# Nanobody swaps against a ribosome hibernation-promoting factor

The target is a ribosome hibernation-promoting factor of the HPF/YfiA family, from Betaproteobacteria.

Target sequence: MMQLDIQTNGFSITEGIRHYTTQRMQFALDRNDGQIIHARVSLADINGPRGGIDKRCQINLALVGQNNIVIEDTEADLYVAIDRASGRCERTLVRRLERLRQHSHDSATIKLADEE

Starting nanobody, numbered sequentially along the chain: EVQLVESGGGLVQAGGSLRLSCAASGSISAIDGMGWYRQAPGKQRVVVASIYFYGRIKYSNSVKGRFTISRDNAKNTVYLQMNSLKPEDTAVYYCWLLLPSDDKYWGQGTQVTVSS

Predicted complex (target, then binder):
């Protein structure tokens, strides 16, 4: 299980929000937690009590040996923002890891040929 | 800037032990965590052990019970005691450091080779 920090800006975090965010992040990332040093989720209510598309979820993943993944999603509903950001985060992580496997395999072959 | 220097790698027979050290230097005001990851030829980078400030120690399942991570807070140094080494532990081991900003650093790596 990865190290996860959840922060809020513009409202107080509830136990419901904390639990939901934790479950969604675990569901999204637990299969690849060996690649993750730390995950930070920042939740914000941009416009306060007014309605609209104003709930932001930002996810910052610190990965081993590579640049962080940063995902941001803004929605009218905070839970929707969490769902969509965590889903995008998972897909981005999987895609990056698949590219690294291909490049590591291909690059190792090319490197060996070029080392003459 | 932050610099990490690993030491303690080498060649060892299966069943043997090694102790890795990693010293952090440079402009460091606070540290959120330190740890180790490794990469074997043709394999993905994977977290081996993590130690987070005032908190959690985490091990990958493949090393749990055999490896012990520790930290000297005064020296910004992390150690990895590796016991009961197996050929599958052969890899380059990298120290990493996580800052409160989610910025991270890693060293040049130190080779650990475990012969049968």
């Amino acid at each position: 299980m990865m190290q996860l920090d959840i922060q809020t800006n513009g409202f107080s975090i509830t136990e419901g929000i904390r639990h939901y965010t934790t479950q969604r992040m675990q569901f999204a990332l637990d299969r690849n937690d060996g690649q993750i040093i730390h995950a930070r989720v920042s939740l914000a209510d941009i416009n306060g009590p007014r309605g609209g598309i104003d709930k932001r979820c930002q996810i910052n993943l610190a990965l081993v040996g590579q640049n962080n993944i940063v995902i941001e999603d803004t929605e009218a509903d905070l839970y929707v923002a969490i769902d969509r950001a965590s889903g995008r985060c998972e897909r981005t992580l999987v895609r990056r890891l698949e590219r690294l496997r291909q490049h590591s395999h291909d690059s190792a072959t090319i490197k060996l040929a070029d080392e003459e | 800037e932050v610099q990490l220097v690993e030491s303690g790698g080498g060649l060892v027979q299966a069943g043997g032990s090694l102790r890795l050290s990693c010293a952090a230097s440079g402009s460091i005001s606070a540290i959120d965590g330190m740890g180790w990851y490794r990469q074997a030829p043709g394999k993905q980078r994977v977290v081996v052990a993590s130690i987070y400030f005032y908190g959690r120690i985490k091990y990958s399942n493949s090393v749990k019970g055999r490896f012990t991570i520790s930290r000297d807070n005064a020296k910004n140094t992390v150690y990895l005691q590796m016991n009961s080494l197996k050929p599958e532990d052969t890899a380059v081991y990298y120290c990493w450091l996580l800052l409160p900003s989610d910025d991270k650093y890693w060293g040049q790596g130190t080779q650990v080779t475990v012969s049968s």

Every structure and outcome here is a computational prediction, not an assay result.

## Step 1

Would phenylalanine in place of Asp32 (CDR1) and serine in place of Tyr52 (CDR2) improve on the starting design, our current lead?

Prediction: No, a setback, so the lead stays. Phe32 rests against the target's His38 but gives up aspartate's salt bridge to target Arg40. Tyr52 lies against target Gln3 and hydrogen-bonds to the backbone of target Ile37, whereas the short serine only grazes Gln3. New binder contacts with Gln3 apparently fail to compensate.

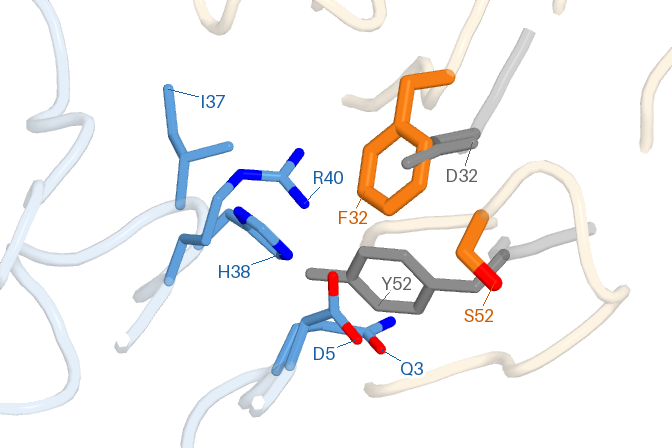
Phe32 and Ser52 near target Gln3, Ile37, His38 and Arg40, with old side chains gray, new ones orange and target residues blue. These views use one predicted model apiece and draw its polar contacts as dashes; the description keeps to bonds found in a majority of the models.

## Step 2

How should binding compare with the current lead given alanine in place of Pro100 and serine in place of Asp102, both in CDR3?

Prediction: Likely impaired, and neither swap is kept. Alanine preserves proline's backbone hydrogen bond to target Arg40. Ser102 trades a salt bridge to Arg40 for a hydrogen bond and loses contact with target Asn60 and Asn68, suggesting it is too small for this site.

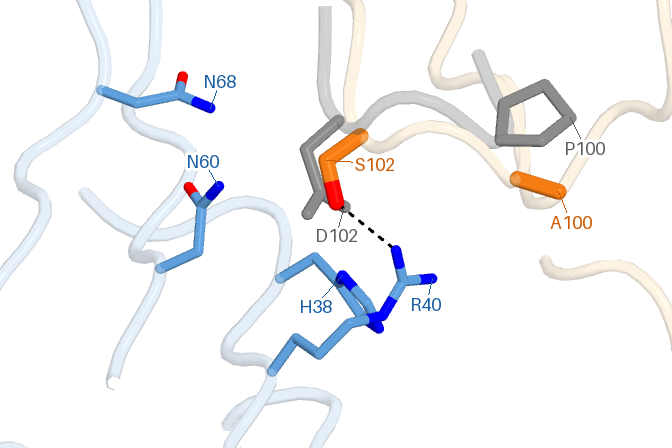
Ala100 and Ser102 with target His38, Arg40, Asn60 and Asn68.

## Step 3

With phenylalanine in place of both Tyr52 and Leu98 (CDR3), is the nanobody a better binder than the current lead?

Prediction: No, it is modelled as far poorer, and the lead stands. No reliable complex emerges. Phenylalanine lacks the hydroxyl with which Tyr52 bonds to the target backbone, and a ring may fit badly where Leu98 meets target Ile37 and His38.

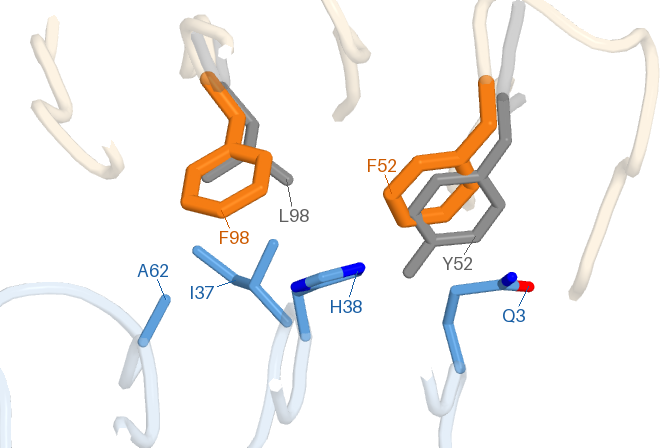
Phe52 and Phe98 with target Gln3, Ile37, His38 and Ala62.

## Step 4

Would phenylalanine in place of Tyr52 and tryptophan in place of Leu98 improve the current lead?

Prediction: No, a large setback, and both are discarded. The binding arrangement is again uncertain. Tryptophan could crowd target Ile37 and His38, but this step shares Phe52 with the previous one, so bulk alone cannot be blamed.

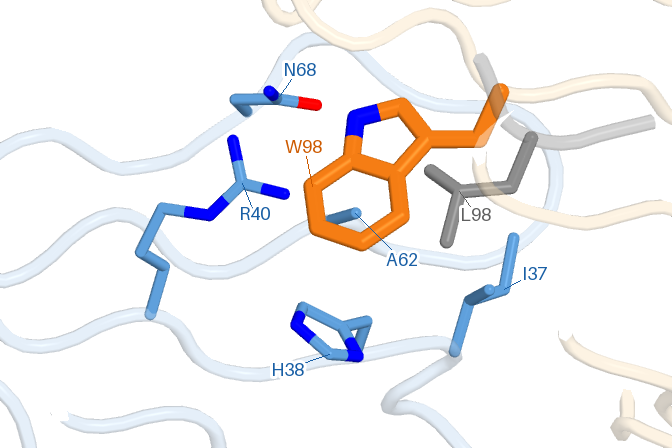
Trp98 with target Ile37, His38, Arg40, Ala62 and Asn68.

## Step 5

What is expected of glycine in place of Tyr52 and aspartate in place of Pro100?

Prediction: Binding is likely much impaired, so the current lead remains. The nanobody cannot be placed with confidence. Glycine removes the side chain that reaches target Gln3 and Ile37, and both swaps could loosen their loops.

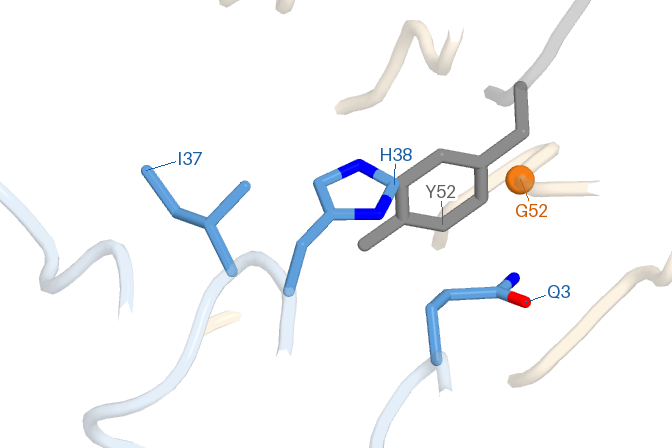
Gly52 with target Gln3, Ile37 and His38.

## Step 6

Do arginine in place of Tyr52 and serine in place of Lys104 (CDR3) make a better binder?

Prediction: No, a far poorer one is expected, and the current lead is retained. In the lead, Lys104 lies along target Ile37, Ala62 and Leu63 and hydrogen-bonds to target Gln66 and Asn68. Serine is too short for that span, while Arg52 substitutes a flexible, charged chain for a ring. Without a dependable structure, the cause stays open.

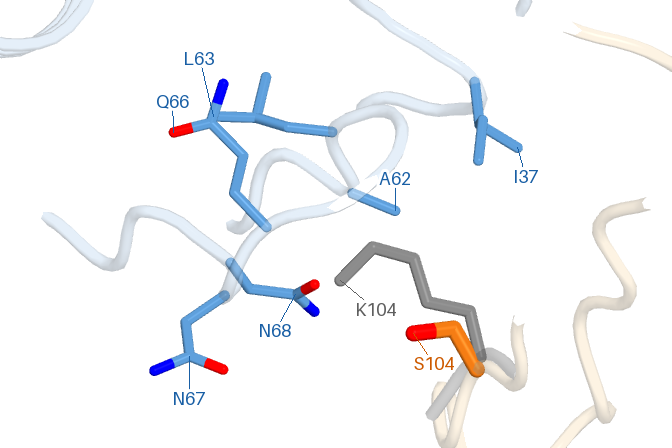
Ser104, overlaid on the earlier design's pose, with target Ile37, Ala62, Leu63, Gln66 and Asn68.

## Step 7

Would threonine in place of Lys58 (CDR2) and proline in place of Leu98 advance the current lead?

Prediction: No, a major setback, and neither is adopted. Lys58 bonds to the backbone of target Met1 and forms a salt bridge with target Asp33, but threonine has neither its reach nor its charge. Proline may distort the binder's backbone beside target Ile37. The model offers no trustworthy pose to check either idea.

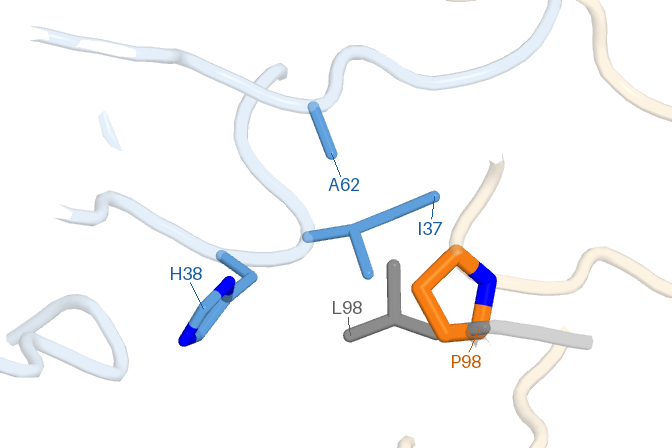
Pro98, overlaid on the earlier design's pose, with target Ile37, His38 and Ala62.

## Step 8

What binding outcome follows from glutamine in place of Tyr52 and phenylalanine in place of framework Trp96?

Prediction: Likely much impaired, leaving the current lead unchanged. Gln52 keeps tyrosine's contacts with target Gln3 and Ile37, and Phe96 still meets Ile37 as tryptophan does. The binder's Leu98 loses touch with Ile37, hinting at looser hydrophobic packing, but the contacts do not explain so large a drop.

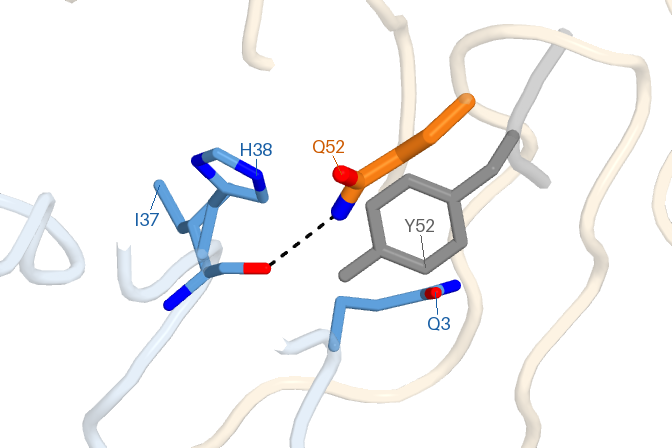
Gln52 with target Gln3, Ile37 and His38.

## Step 9

Is the version with isoleucine in place of Asp32 and asparagine in place of Leu98 the better binder?

Prediction: No, it is computed to be much poorer, and the current lead holds. No convincing complex forms in the model. Isoleucine cannot make a salt bridge to target Arg40, and polar asparagine is probably a poor partner for the hydrophobic target Ile37.

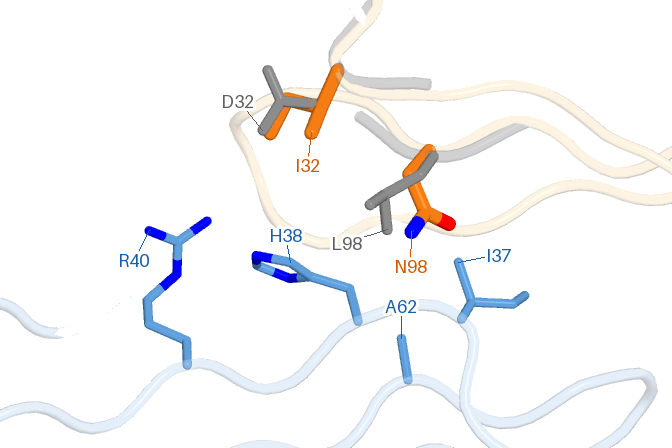
Ile32 and Asn98, overlaid on the earlier design's pose, with target Ile37, His38, Arg40 and Ala62.

## Step 10

Would glutamine in place of Asp102 and arginine in place of Lys104 improve the current lead?

Prediction: No, a large setback, so the pair is dropped. Gln102 gives up the salt bridge to target Arg40 but hydrogen-bonds to target His38 and the backbone of target Asn60. Arg104 keeps lysine's hydrogen bonds but leaves target Ile37. Meanwhile, framework Tyr37, Arg45 and Trp106 lose packing against the target's Val64–Gln66 loop, which the bulkier arginine may disturb.

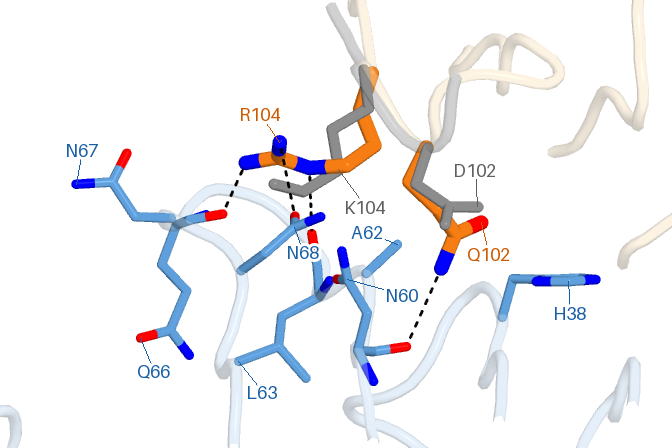
Gln102 and Arg104 with target His38, Asn60, Ala62, Leu63, Gln66 and Asn68.

## Step 11

How should asparagine in place of both Tyr52 and Leu98 affect binding?

Prediction: Likely far weaker than the current lead, which stays. The docking is unresolved. Both swaps put small polar groups where larger side chains contact target Ile37, plausibly leaving it poorly covered.

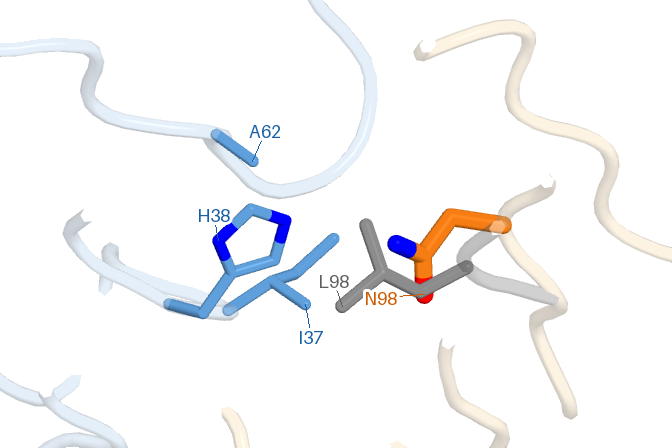
Asn98 with target Ile37, His38 and Ala62.

## Step 12

Do glutamate in place of Tyr52 and glycine in place of Asp102 give a better binder?

Prediction: No, a far poorer one in the model, and the current lead continues. No pose is well supported. Glutamate cannot ordinarily donate a hydrogen bond as tyrosine does, and glycine has no side chain to lay against target Arg40 and Asn60. Either loss could matter.

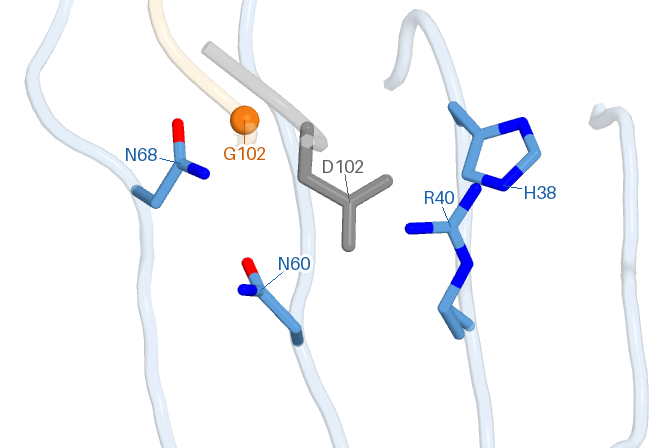
Gly102 with target His38, Arg40, Asn60 and Asn68.

## Step 13

Would threonine in place of both Asp32 and Tyr52 be an improvement?

Prediction: No, a setback, and the current lead is kept. Thr32 loses the salt bridge to target Arg40 and finds no lasting partner. Thr52 merely brushes target Gln3 and misses the Ile37 backbone. As in step 1, the binder's Leu98 also loses target Ile37, so a short residue at 52 may weaken neighboring packing.

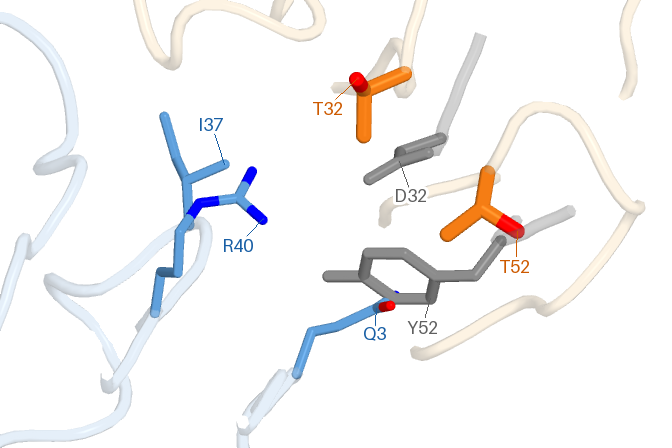
Thr32 and Thr52 with target Gln3, Ile37 and Arg40.

## Step 14

What is the expected effect of threonine in place of Arg56 (CDR2) and glutamine in place of Asp102?

Prediction: Likely improved binding, and this variant becomes the current lead. Thr56 abandons arginine's bond to the backbone of target Met1 and only skims target Gln3. Gln102 loses the salt bridge but stays against target Arg40 and Asn60, keeps its backbone bond to target Asn68, and adds hydrogen bonds to target His38 and the Asn60 backbone.

The longer, neutral side chain may fit this surface better. Gln102 also appears in step 10, which casts suspicion on Arg104 there, although Thr56 could be contributing here.

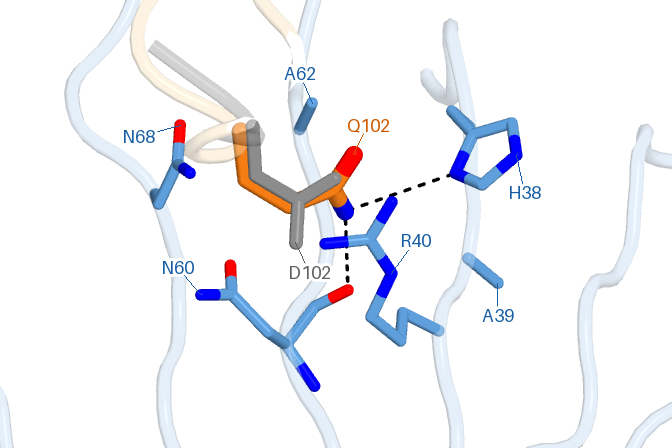
Gln102 with target His38, Arg40, Asn60, Ala62 and Asn68.

## Step 15

With glutamine in place of Asp32 and phenylalanine in place of Lys58, does the nanobody bind better than the current lead?

Prediction: No, it is expected to bind far more poorly, and both swaps are set aside. Its position on the target is uncertain. Glutamine removes the charge that pairs with target Arg40, and phenylalanine's ring cannot reproduce lysine's hydrogen bond to target Met1.

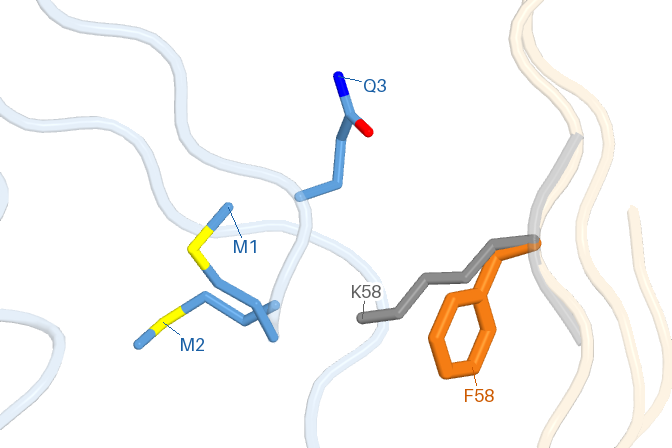
Phe58, overlaid on the earlier design's pose, with target Met1, Met2 and Gln3.

## Step 16

Would methionine in place of Pro100 and phenylalanine in place of Gln102 improve the current lead?

Prediction: Yes, an improvement, and both enter the new lead. Met100 retains the backbone bond to target Arg40. Phe102 sheds glutamine's side-chain hydrogen bonds but nestles against target His38, Arg40, Asn60 and now Ala62. The binder's Leu98 also reaches Ala62, and its Asp32 bonds to His38. Broader packing plausibly outweighs the lost bonds, though neither swap is tested alone.

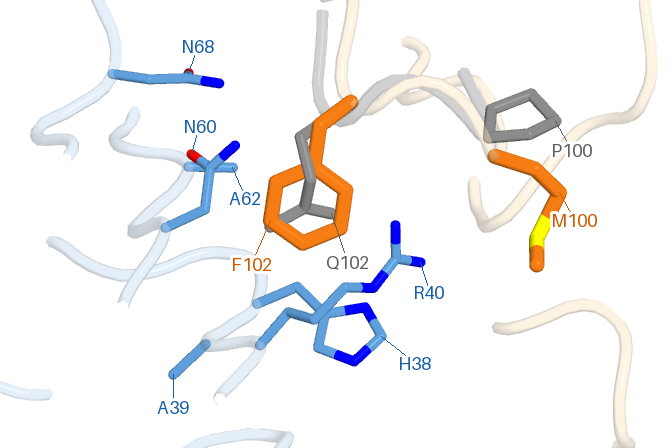
Met100 and Phe102 with target His38, Arg40, Asn60, Ala62 and Asn68.

## Step 17

How should binding change with arginine in place of Phe53 (CDR2) and proline in place of Lys104?

Prediction: Likely improved, making this variant the current lead. Neither residue at 53 makes lasting contact with the target. Pro104 gives up lysine's packing against target Ala62 and Leu63 and its hydrogen bonds, only grazing target Gln66 and Asn68. The contacts do not explain the gain; proline might stiffen CDR3, or arginine might suit an exposed position.

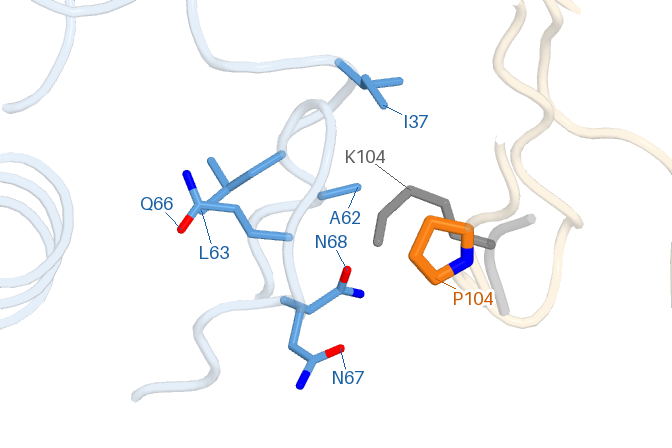
Pro104 with target Ile37, Ala62, Leu63, Gln66 and Asn68.

## The best design

The step 17 design is the best overall, predicted to bind far better than the start, with a confidently modelled interface. It carries Arg53, Thr56, Met100, Phe102 and Pro104.

Final sequence: EVQLVESGGGLVQAGGSLRLSCAASGSISAIDGMGWYRQAPGKQRVVVASIYRYGTIKYSNSVKGRFTISRDNAKNTVYLQMNSLKPEDTAVYYCWLLLMSFDPYWGQGTQVTVSS

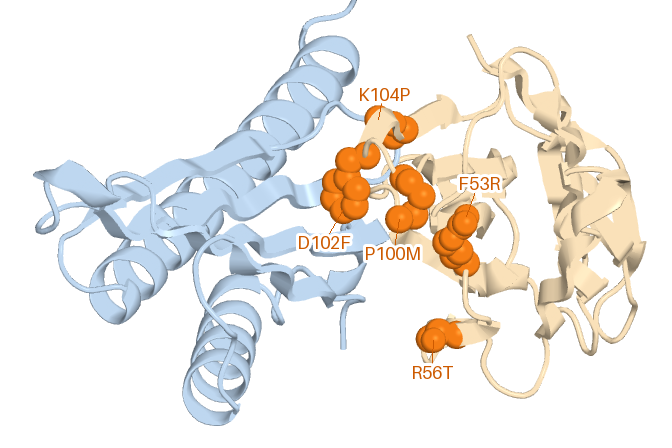
The final complex, with the target pale blue, the binder pale orange and side chains that differ from the start as orange spheres.

## What this target wants

The predictions favor hydrophobic cover for target Ile37, supplied by the binder's Trp96 and Leu98, and a large neutral residue at binder position 102. Phenylalanine there spans target His38, Arg40, Asn60 and Ala62, with no need for the original salt bridge. Binder position 100 holds Arg40 through its backbone and accepts methionine.

Near the target's N-terminus, the models favor keeping the binder's Tyr52, with its ring against Gln3 and its hydroxyl at the Ile37 backbone, and Lys58, which reaches Met1. The binder's Asp32 bonds to target His38, although it sits near the like charge of target Asp5. Framework Tyr37, Arg45, Val47 and Trp106 hold the target around Gly34 and Val64–Gln66. Binder position 104 accepts proline despite the contacts lost.

The predictions argue against serine or glycine at binder position 102, serine or arginine at 104, and replacing the binder's Asp32, Tyr52, Lys58, Trp96 or Leu98. Because every swap comes with a partner, these cautions are inferences from pairs rather than verdicts on single residues.